A tyrosine on a surface loop marks this site, with a methionine and an alanine following it and a partly hydrophobic helix close by. The target is a YceI family protein from Sphingobacteriaceae. Every structure and outcome here is a computational prediction, and none comes from an assay.

Target sequence: MKKIILTIGVCSVLILNSCKRDAIITEPKGVAYVLDEKSKLKWKGKAADGNANEGFINIVGKADNDFDFELFNGEIRNGGFTIPISSIDVTNLPLIQKQILEGHLKTADFFYMAIHPTVKFNLFSGKPMASNAKGENYMILGEMILLGNRHPLEFPAKVLITESKLQITAAFTFDRSKWGMNYHLDNSYPDKDRILPGIEVSFDLTSKVK

Starting binder, 64 residues: MEDKLEELAEFLLGVFAVTEFYDKNYDNLTPEEKEEYIKMQKGQAKMFREFFEFARKNGISFQF

The two are predicted to dock like this:
């Protein structure tokens, strides 16, 4: 039994080394896509009493890349996007309350824009899956950098691929407390003042072949 | 009481104008200016907390 286990282990190592060498030598280029400059993310935050604030924020491409997504054999194998915090736009409040909330969101209580001017998403993979009831046909795996804190973020998405476009549509909730955005999470706050950790987001990213 | 809240709201909106200036010039800030901006946004967070606490005590609620 120990000799069989050892033999299996050795074969696994040899196979892995061979795969790495082949991938380095022969890895073909995928199709590069660039985000449309007009992409926006819709966000919604809720208080425990059911009241909500909502709005938009811009999604832009990666500043240091020639492309934003790479498609290979029906898989998105890398990519990402950037969210400039200065573009946050509260849409459900009168002007003065909108300005107050937008200013507060930029402070150390939330995004701390002076230190962290952007939120970033690094897409590691997007793999096909059977369509669900919402028509979501891909699982997106990646990480979000928010407040300088890096954590996994995974979500199903509706991906449409045409001759010239890659479109990614998603809607999910993330837990802001995982990234250390903890303003008014404490259960001691009255429900009207306690902000839930779950932030609802949705976006429809349109990208074009580079 | 209403006059106090209006004064505080106007002060906070003035802080937006300063913040927006630093944001628009972020890539051109010197290290000293960036340190000043960082300190300002920490102080702004405290001012927002005090503003919301004062409003709450006076029966005025802001949605979060």
């Amino acid at each position: 039994m120990k000799k069989i286990i050892l033999t299996i282990g050795v074969c696994s190592v040899l196979i892995l080394n061979s795969c790495k060498r082949d991938a380095i030598i022969t890895e073909p280029k995928g199709v590069a896509y660039v985000l449309d400059e007009k992409s926006k993310l819709k966000w919604k935050g809720k208080a425990a009493d059911g009241n909500a604030n909502e709005g938009f924020i811009n999604i832009v491409g990666k500043a240091d890349n020639d492309f934003d997504f790479e498609l290979f054999n029906g898989e998105i194998r890398n990519g990402g996007f950037t969210i400039p915090i200065s573009s946050i736009d509260v849409t459900n409040l009168p002007l003065i309350q909108k300005q107050i909330l937008e200013g507060h969101l930029k402070t150390a209580d939330f995004f701390y824009m002076a230190i962290h001017p952007t939120v970033k998403f690094n897409l590691f993979s997007g793999k096909p899956m059977a369509s669900n009831a919402k028509g979501e046909n891909y699982m997106i795996l990646g990480e979000m950098i928010l407040l300088g804190n890096r954590h996994p973020l995974e979500f199903p998405a509706k991906v449409l691929i045409t001759e010239s476009k890659l479109q990614i549509t998603a809607a999910f909730t993330f837990d802001r407390s995982k990234w250390g955005m903890n303003y008014h999470l404490d259960n001691s706050y009255p429900d009207k003042d306690r902000i839930l950790p779950g932030i609802e987001v949705s976006f429809d990213l349109t990208s074009k072949v580079k | 009481m209403e006059d106090k809240l209006e004064e505080l709201a106007e002060f906070l909106l003035g802080v937006f104008a300063v913040t927006e200036f630093y944001d628009k010039n972020y890539d051109n800030l010197t290290p000293e200016e960036k340190e000043e901006y960082i300190k300002m946004q920490k102080g702004q967070a405290k001012m927002f907390r005090e503003f919301f606490e004062f409003a709450r005590k006076n029966g005025i609620s802001f949605q979060f």

The binder presents two helices and a C-terminal tail. All mutations are in the binder, and each variant is compared with the incumbent, the best design so far.

## Variant 1: positions 16 and 44

Phenylalanine 16 goes to serine and glutamine 44 to threonine. Phe16, in the first helix, lies against target Gln99, Ile100 and Gly103; Gln44, in the second, grazes target Thr107. For this variant, predicted affinity falls. Thr44 settles against Thr107, but Ser16 only brushes Gly103, and binder Ile38 loses target Tyr112. A hydroxyl may suit this largely nonpolar patch poorly, though either mutation could be responsible.

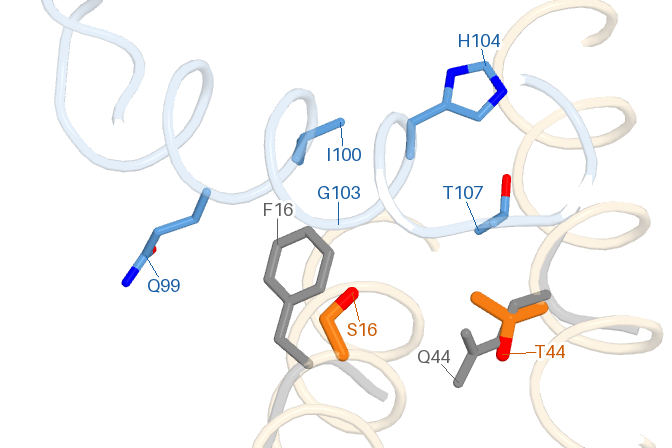
Phenylalanine 16 to serine and glutamine 44 to threonine near target Ile100, Gly103 and Thr107, with old side chains gray, new ones orange and target residues blue. Here and below, any dashes link polar atoms that lie close in one sampled model; the discussion ignores those that don't recur across predictions.

## Variant 2: positions 37 and 41

Tyrosine 37 goes to phenylalanine and glutamine 41 to serine, both in the second helix. Tyr37 rests on target Ala114, while Gln41 hydrogen-bonds to the backbone of target Lys106, Met113 and Ala114. Once these mutations are introduced, the design is predicted to bind more tightly, and it becomes the incumbent. Phe37 keeps Ala114, Ser41 gives up the hydrogen bonds, and binder Glu20 gains a salt bridge to Lys106. Perhaps the smaller serine leaves room for that pairing.

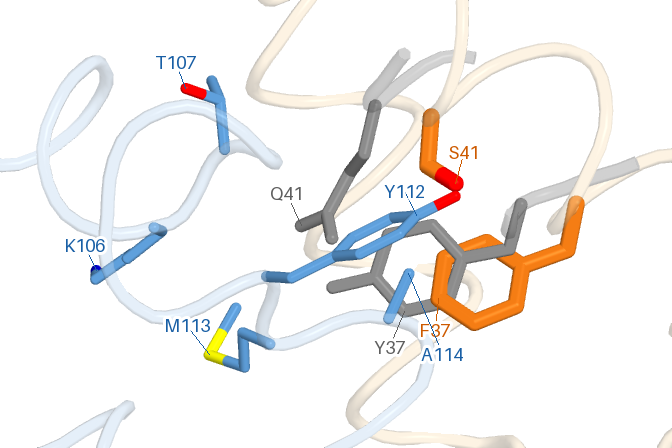
Glutamine 41 to serine and tyrosine 37 to phenylalanine, with target Lys106, Tyr112, Met113 and Ala114.

## Variant 3: positions 37, 45 and 62

Phenylalanine 37 goes to lysine, alanine 45 to phenylalanine and phenylalanine 62 to asparagine. Phe37 covers target Ala114, Ala45 skims target Thr107, Ala108 and Asp109, and Phe62 in the tail meets target Gln97 and Ile100. The combination is likely a major setback. The binder has no reliable modelled placement, so its contacts cannot be read. Lost hydrophobic surface and crowding at position 45 are both plausible causes.

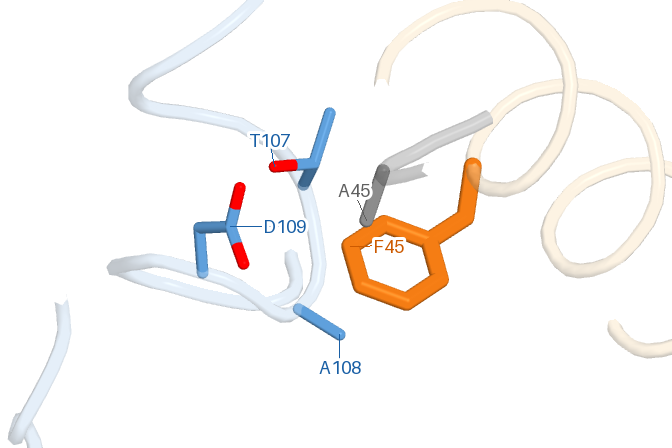
Alanine 45 to phenylalanine, with target Thr107, Ala108 and Asp109.

## Variant 4: positions 37 and 56

Phenylalanine 37 goes to lysine, now with arginine 56 to leucine. Phe37 sits on target Ala114, and Arg56, late in the second helix, just reaches target Asp193. Owing to this pair, the modelled complex weakens sharply. Lys37 still touches Ala114, and Leu56 meets target Lys192. Lysine 37 recurring in large losses suggests that charge is unwelcome over Ala114, although removing a positive charge near Asp193 may also hurt.

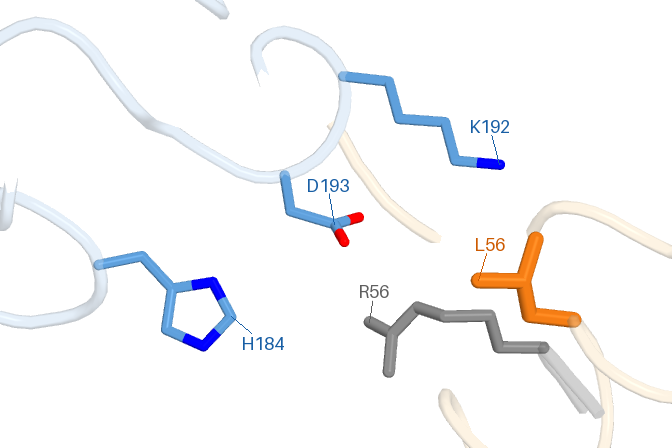
Arginine 56 to leucine, with target His184, Lys192 and Asp193.

## Variant 5: positions 12, 16 and 23

In the first helix, leucine 12 goes to methionine, phenylalanine 16 to alanine and aspartate 23 to alanine. Leu12 contacts target Ile100, Phe16 target Gly103 and Lys106, and Asp23 target Met113. Computed affinity rises, and all three mutations carry forward. Met12 retains Ile100, Ala16 makes only light contact, and Ala23 touches both Lys106 and Met113. Binder Leu13, Thr19 and Tyr26 gain packing. Smaller side chains may let the helix seat better, and alanine spares the hydrophobic Met113 a charged neighbor.

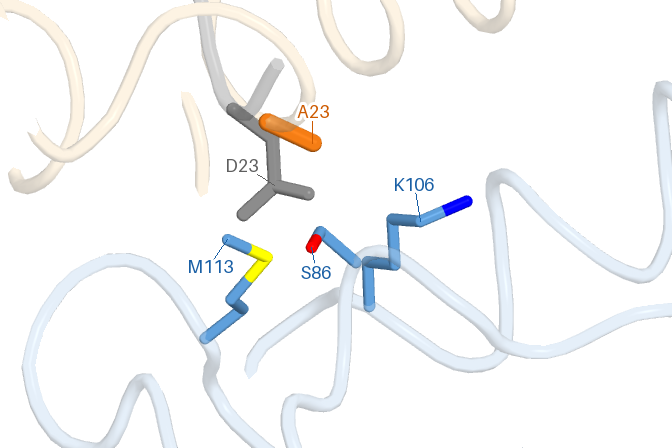
Aspartate 23 to alanine, with target Ser86, Lys106 and Met113 and the old binder laid onto the new pose.

## Variant 6: positions 42 and 63

Lysine 42 goes to aspartate and glutamine 63 to methionine. Lys42, in the second helix, leans on target Tyr112; Gln63, in the tail, touches target Leu93 and hydrogen-bonds through its backbone to target Asn53. With these mutations in place, binding is expected to tighten, giving a new incumbent. Asp42 adds a hydrogen bond to Tyr112, while Met63 keeps the backbone bond. A carboxylate is a good acceptor for a tyrosine hydroxyl, which may account for the gain.

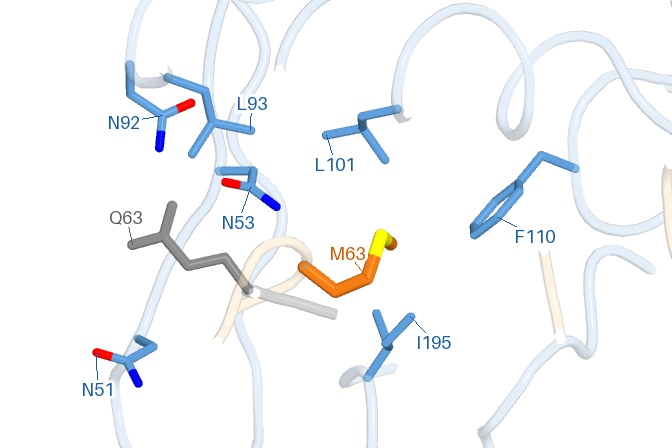
Glutamine 63 to methionine, with target Asn51, Asn53, Leu93 and Leu101.

## Variant 7: positions 40 and 44

Methionine 40 goes to valine and glutamine 44 to leucine. Neither second-helix residue has a steady target contact. The pair is likely a step backward, and the incumbent stays. Leu44 reaches target Thr107 and Val40 remains out of contact, but binder Met12, Asp42 and Arg49 lose packing on target Ile100, Tyr112 and Tyr183, respectively. Valine's low helix propensity or the leucine's fit could be disturbing the wider interface.

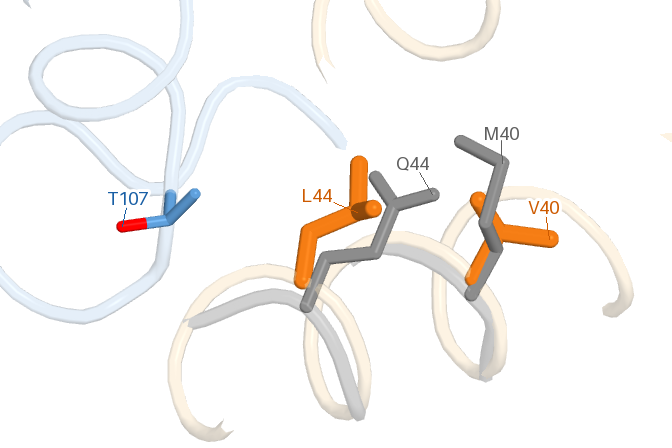
Glutamine 44 to leucine and methionine 40 to valine, with target Thr107.

## Variant 8: positions 52 and 62

Phenylalanine 52 goes to histidine and phenylalanine 62 to tyrosine. Phe52, in the second helix, nestles against target Ile100, Leu101 and His104; Phe62 touches target Gln97 and bonds through its backbone to target Asn53. Under these mutations the modelled complex holds about as before, and neither is kept. His52 merely grazes target Tyr183, and Tyr62 retains Gln97 without the backbone bond. The lost contacts seem to contribute less than their appearance suggests.

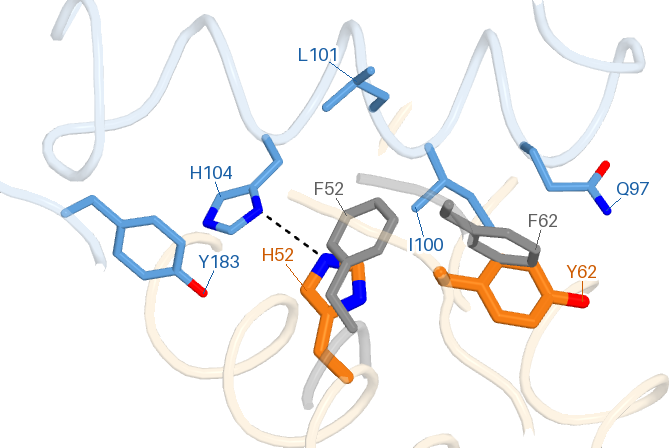
Phenylalanine 62 to tyrosine and phenylalanine 52 to histidine, with target Gln97, Ile100, His104 and Tyr183.

## Variant 9: positions 38 and 64

Isoleucine 38 goes to tryptophan and phenylalanine 64 to asparagine. Ile38, in the second helix, fits against target Ala114 and Ile115; the terminal Phe64 lies across target Gly45, Lys46, Ala47, Asn53 and Ile195. Predicted affinity drops relative to the incumbent. Trp38 hydrogen-bonds to target Tyr112 but leaves Ala114, and Asn64 trades the ring's packing for a backbone bond to target Ala52. The new bonds apparently fail to repay the lost nonpolar contact.

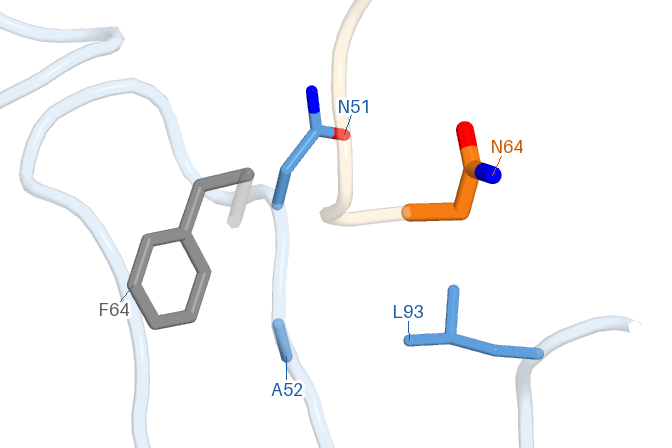
Phenylalanine 64 to asparagine, with target Asn51, Ala52 and Leu93 and the old binder laid onto the new pose.

## Variant 10: positions 48 and 61

Phenylalanine 48 goes to serine and serine 61 to asparagine. Phe48, in the second helix, spans target Ile100, Gly103, His104 and Thr107; Ser61, in the tail, brushes target Asn51. Once both are introduced, the binder is predicted to be neither tighter nor weaker, so the incumbent stands. Ser48 keeps only His104, and Asn61 stays peripheral. Binder Gln44 takes over Gly103 and Thr107, possibly compensating for the missing ring.

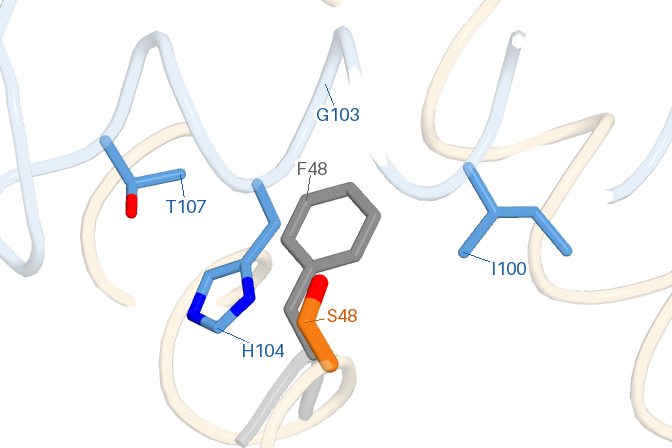
Phenylalanine 48 to serine, with target Ile100, Gly103, His104 and Thr107.

## Variant 11: positions 12 and 42

Methionine 12 goes to leucine and aspartate 42 to glutamate. Met12 presses on target Ile100, and Asp42 hydrogen-bonds to target Tyr112. These mutations are likely a large setback. Glu42 preserves the hydrogen bond, but Leu12 scarcely reaches Ile100, and binder Ala45 and Phe52 lose target Thr107 and Leu101, respectively. Side-chain length may matter at either position, but these modest shifts do not explain the size of the loss.

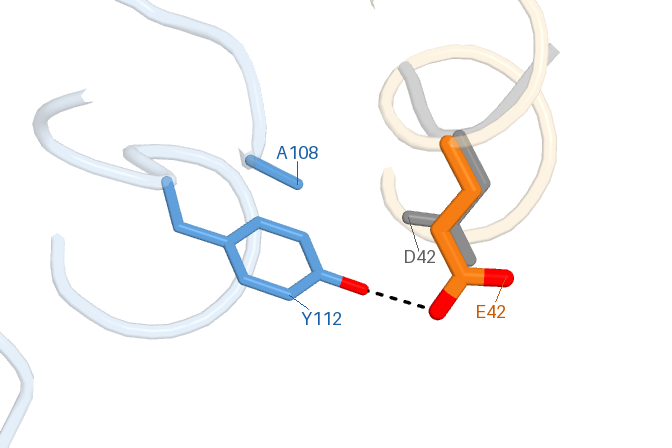
Aspartate 42 to glutamate, with target Ala108 and Tyr112.

## Variant 12: positions 26 and 41

Tyrosine 26 goes to aspartate and serine 41 to threonine. Tyr26, late in the first helix, covers target Met113, Ala114 and Pro117 and hydrogen-bonds to the Ala114 backbone; Ser41 lightly touches the same loop. Owing to these mutations, the computed complex becomes much weaker. Asp26 hardly meets Ala114, Thr41 packs against it, and binder Met12, Thr19 and Ala23 lose contacts. A short, charged residue probably cannot replace a ring on this hydrophobic patch, though the threonine may also crowd the loop.

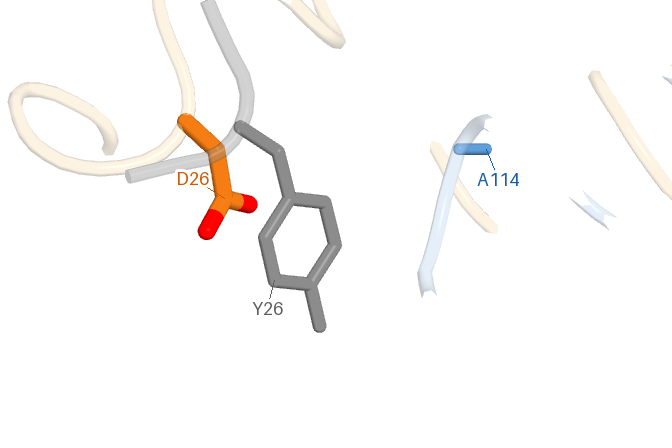
Tyrosine 26 to aspartate, with target Ala114 and the old binder laid onto the new pose.

## Variant 13: positions 9, 48 and 63

Alanine 9 goes to isoleucine, phenylalanine 48 to methionine and methionine 63 to asparagine. Ala9, in the first helix, grazes target Ile100, Phe48 covers the target helix from Ile100 to Thr107, and the Met63 backbone bonds to target Asn53. For this variant, predicted affinity rises, and it replaces the incumbent. The pose shifts: Ile9 brushes target Ile96 and Ile100, Met48 holds Ile100 and His104, and Asn63 keeps the backbone bond. Binder Gln44 moves onto target Gly103 and Thr107, while Phe51 and Phe52 leave Ile100. A flexible methionine may permit this reseating, but its effect is not isolated.

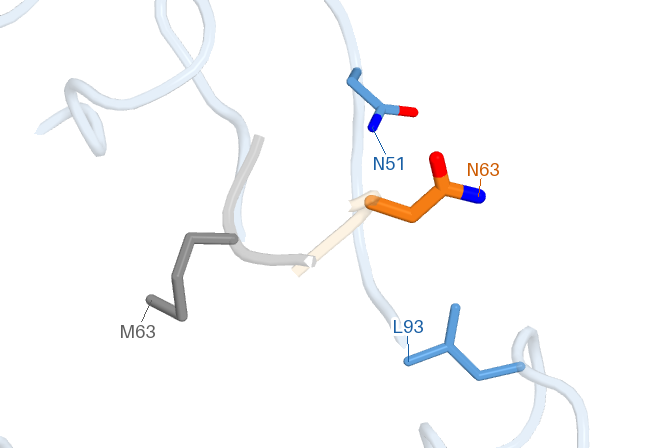
Methionine 63 to asparagine, with target Asn51 and Leu93 and the old binder laid onto the new pose.

## Variant 14: positions 23, 38 and 52

Alanine 23 goes to phenylalanine, isoleucine 38 to leucine and phenylalanine 52 to lysine. Ala23 tucks against target Lys106 and Met113, Ile38 against target Ala114 and Ile115, and Phe52 now only skims target His104 and Tyr183. With these in place, the binder is expected to be far weaker. Phe23 loses Lys106, Leu38 exchanges Ala114 for target Tyr112, and Lys52 barely meets Tyr183. A ring may be too bulky at position 23, though the other mutations could share the blame.

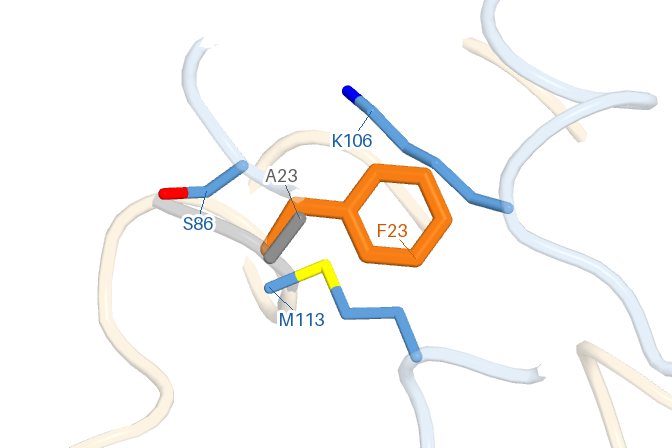
Alanine 23 to phenylalanine, with target Ser86, Lys106 and Met113.

## Variant 15: positions 26 and 44

Tyrosine 26 goes to methionine and glutamine 44 to tyrosine. Tyr26 lies over target Met113, Ala114 and Pro117, with its backbone-directed hydrogen bond to Ala114; Gln44 rests on target Gly103 and Thr107. The pair is likely a setback. Tyr44 adds target His104 and a hydrogen bond to the backbone of target Ile100, but Met26 loses Met113 and the bond to Ala114. Gains along the target helix seem unable to offset a looser hold on its loop.

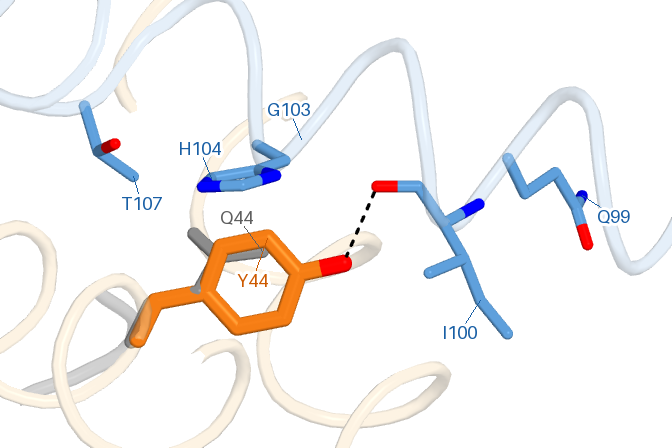
Glutamine 44 to tyrosine, with target Ile100, Gly103, His104 and Thr107.

## Variant 16: positions 53 and 62

Glutamate 53, in the second helix, goes to lysine and phenylalanine 62 to valine. Neither has a steady target contact in the current pose. Owing to these mutations, the predicted complex strengthens, and both carry forward. The new residues also stay clear of the target, while binder Leu13 and Phe64 lose target Ile100 and Leu101, respectively. The contacts do not explain the gain; overall charge or tail conformation might.

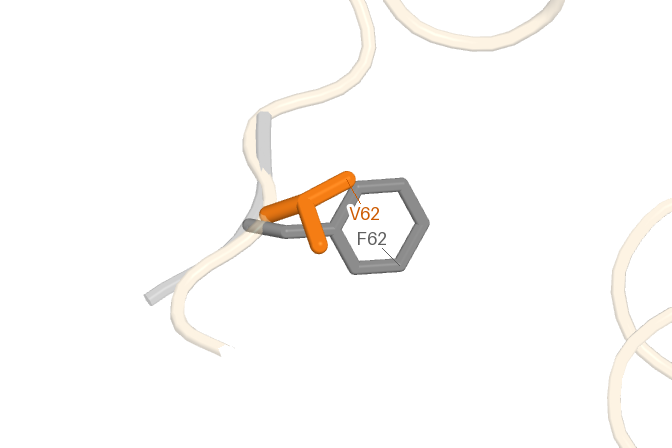
Phenylalanine 62 to valine, with no target residue close enough to be drawn.

## Variant 17: positions 16, 23 and 37

Alanine 16 and alanine 23 each go to valine, and phenylalanine 37 to methionine. Ala16 grazes target Gln99 and Ile100, Ala23 meets target Lys106 and Met113, and Phe37 sits on target Ala114. Computed affinity falls steeply. Val16 reaches target Gly103, Val23 swaps Lys106 for target Pro117, and Met37 keeps Ala114. Binder Thr19 loses Lys106, and Tyr26 loses its packing on Met113 and Ala114. The branched valines may prop the first helix away from its seat.

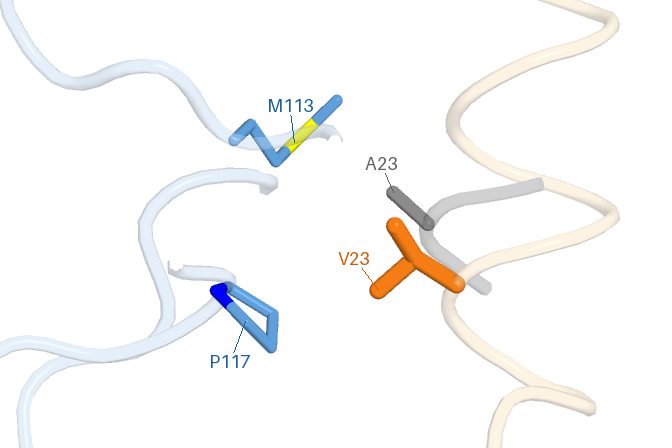
Alanine 23 to valine, with target Met113 and Pro117 and the old binder laid onto the new pose.

## The final design

Variant 16 is the best overall, predicted to bind far better than the starting design, with a confidently modelled interface.

Final sequence: MEDKLEELIEFMLGVAAVTEFYAKNYDNLTPEEKEEFIKMSDGQAKMMREFFKFARKNGISVNF

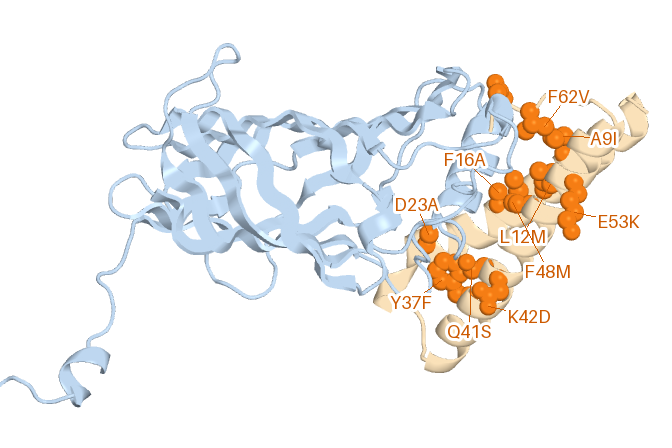
The final complex, with the target pale blue, the binder pale orange and side chains that differ from the start as orange spheres.

Because mutations arrive together, preferences at single positions are inferences. The predictions favor nonpolar cover for the target's Met113 to Pro117 loop, supplied by binder Tyr26, Phe37 and Ile38, with Tyr26 also bonding to the Ala114 backbone. They favor small residues at binder positions 16, 23 and 41, and methionines at 12 and 48 against target Ile100, which the terminal Phe64 also meets.

Polar partners complete the modelled interface: binder Asp42 bonds to target Tyr112, Gln44 rests on Thr107, and the backbone of residue 63 bonds to Asn53. Binder Glu20, Arg49 and Arg56 form salt bridges with target Lys106, Asp109 and Asp193, respectively.

The predictions disfavor charge at binder positions 26 and 37, added bulk at 23, and replacing Ile38 or Gln44. Variants that keep the close fit around the target's loop tend to fare better than those that disturb it to add contacts elsewhere.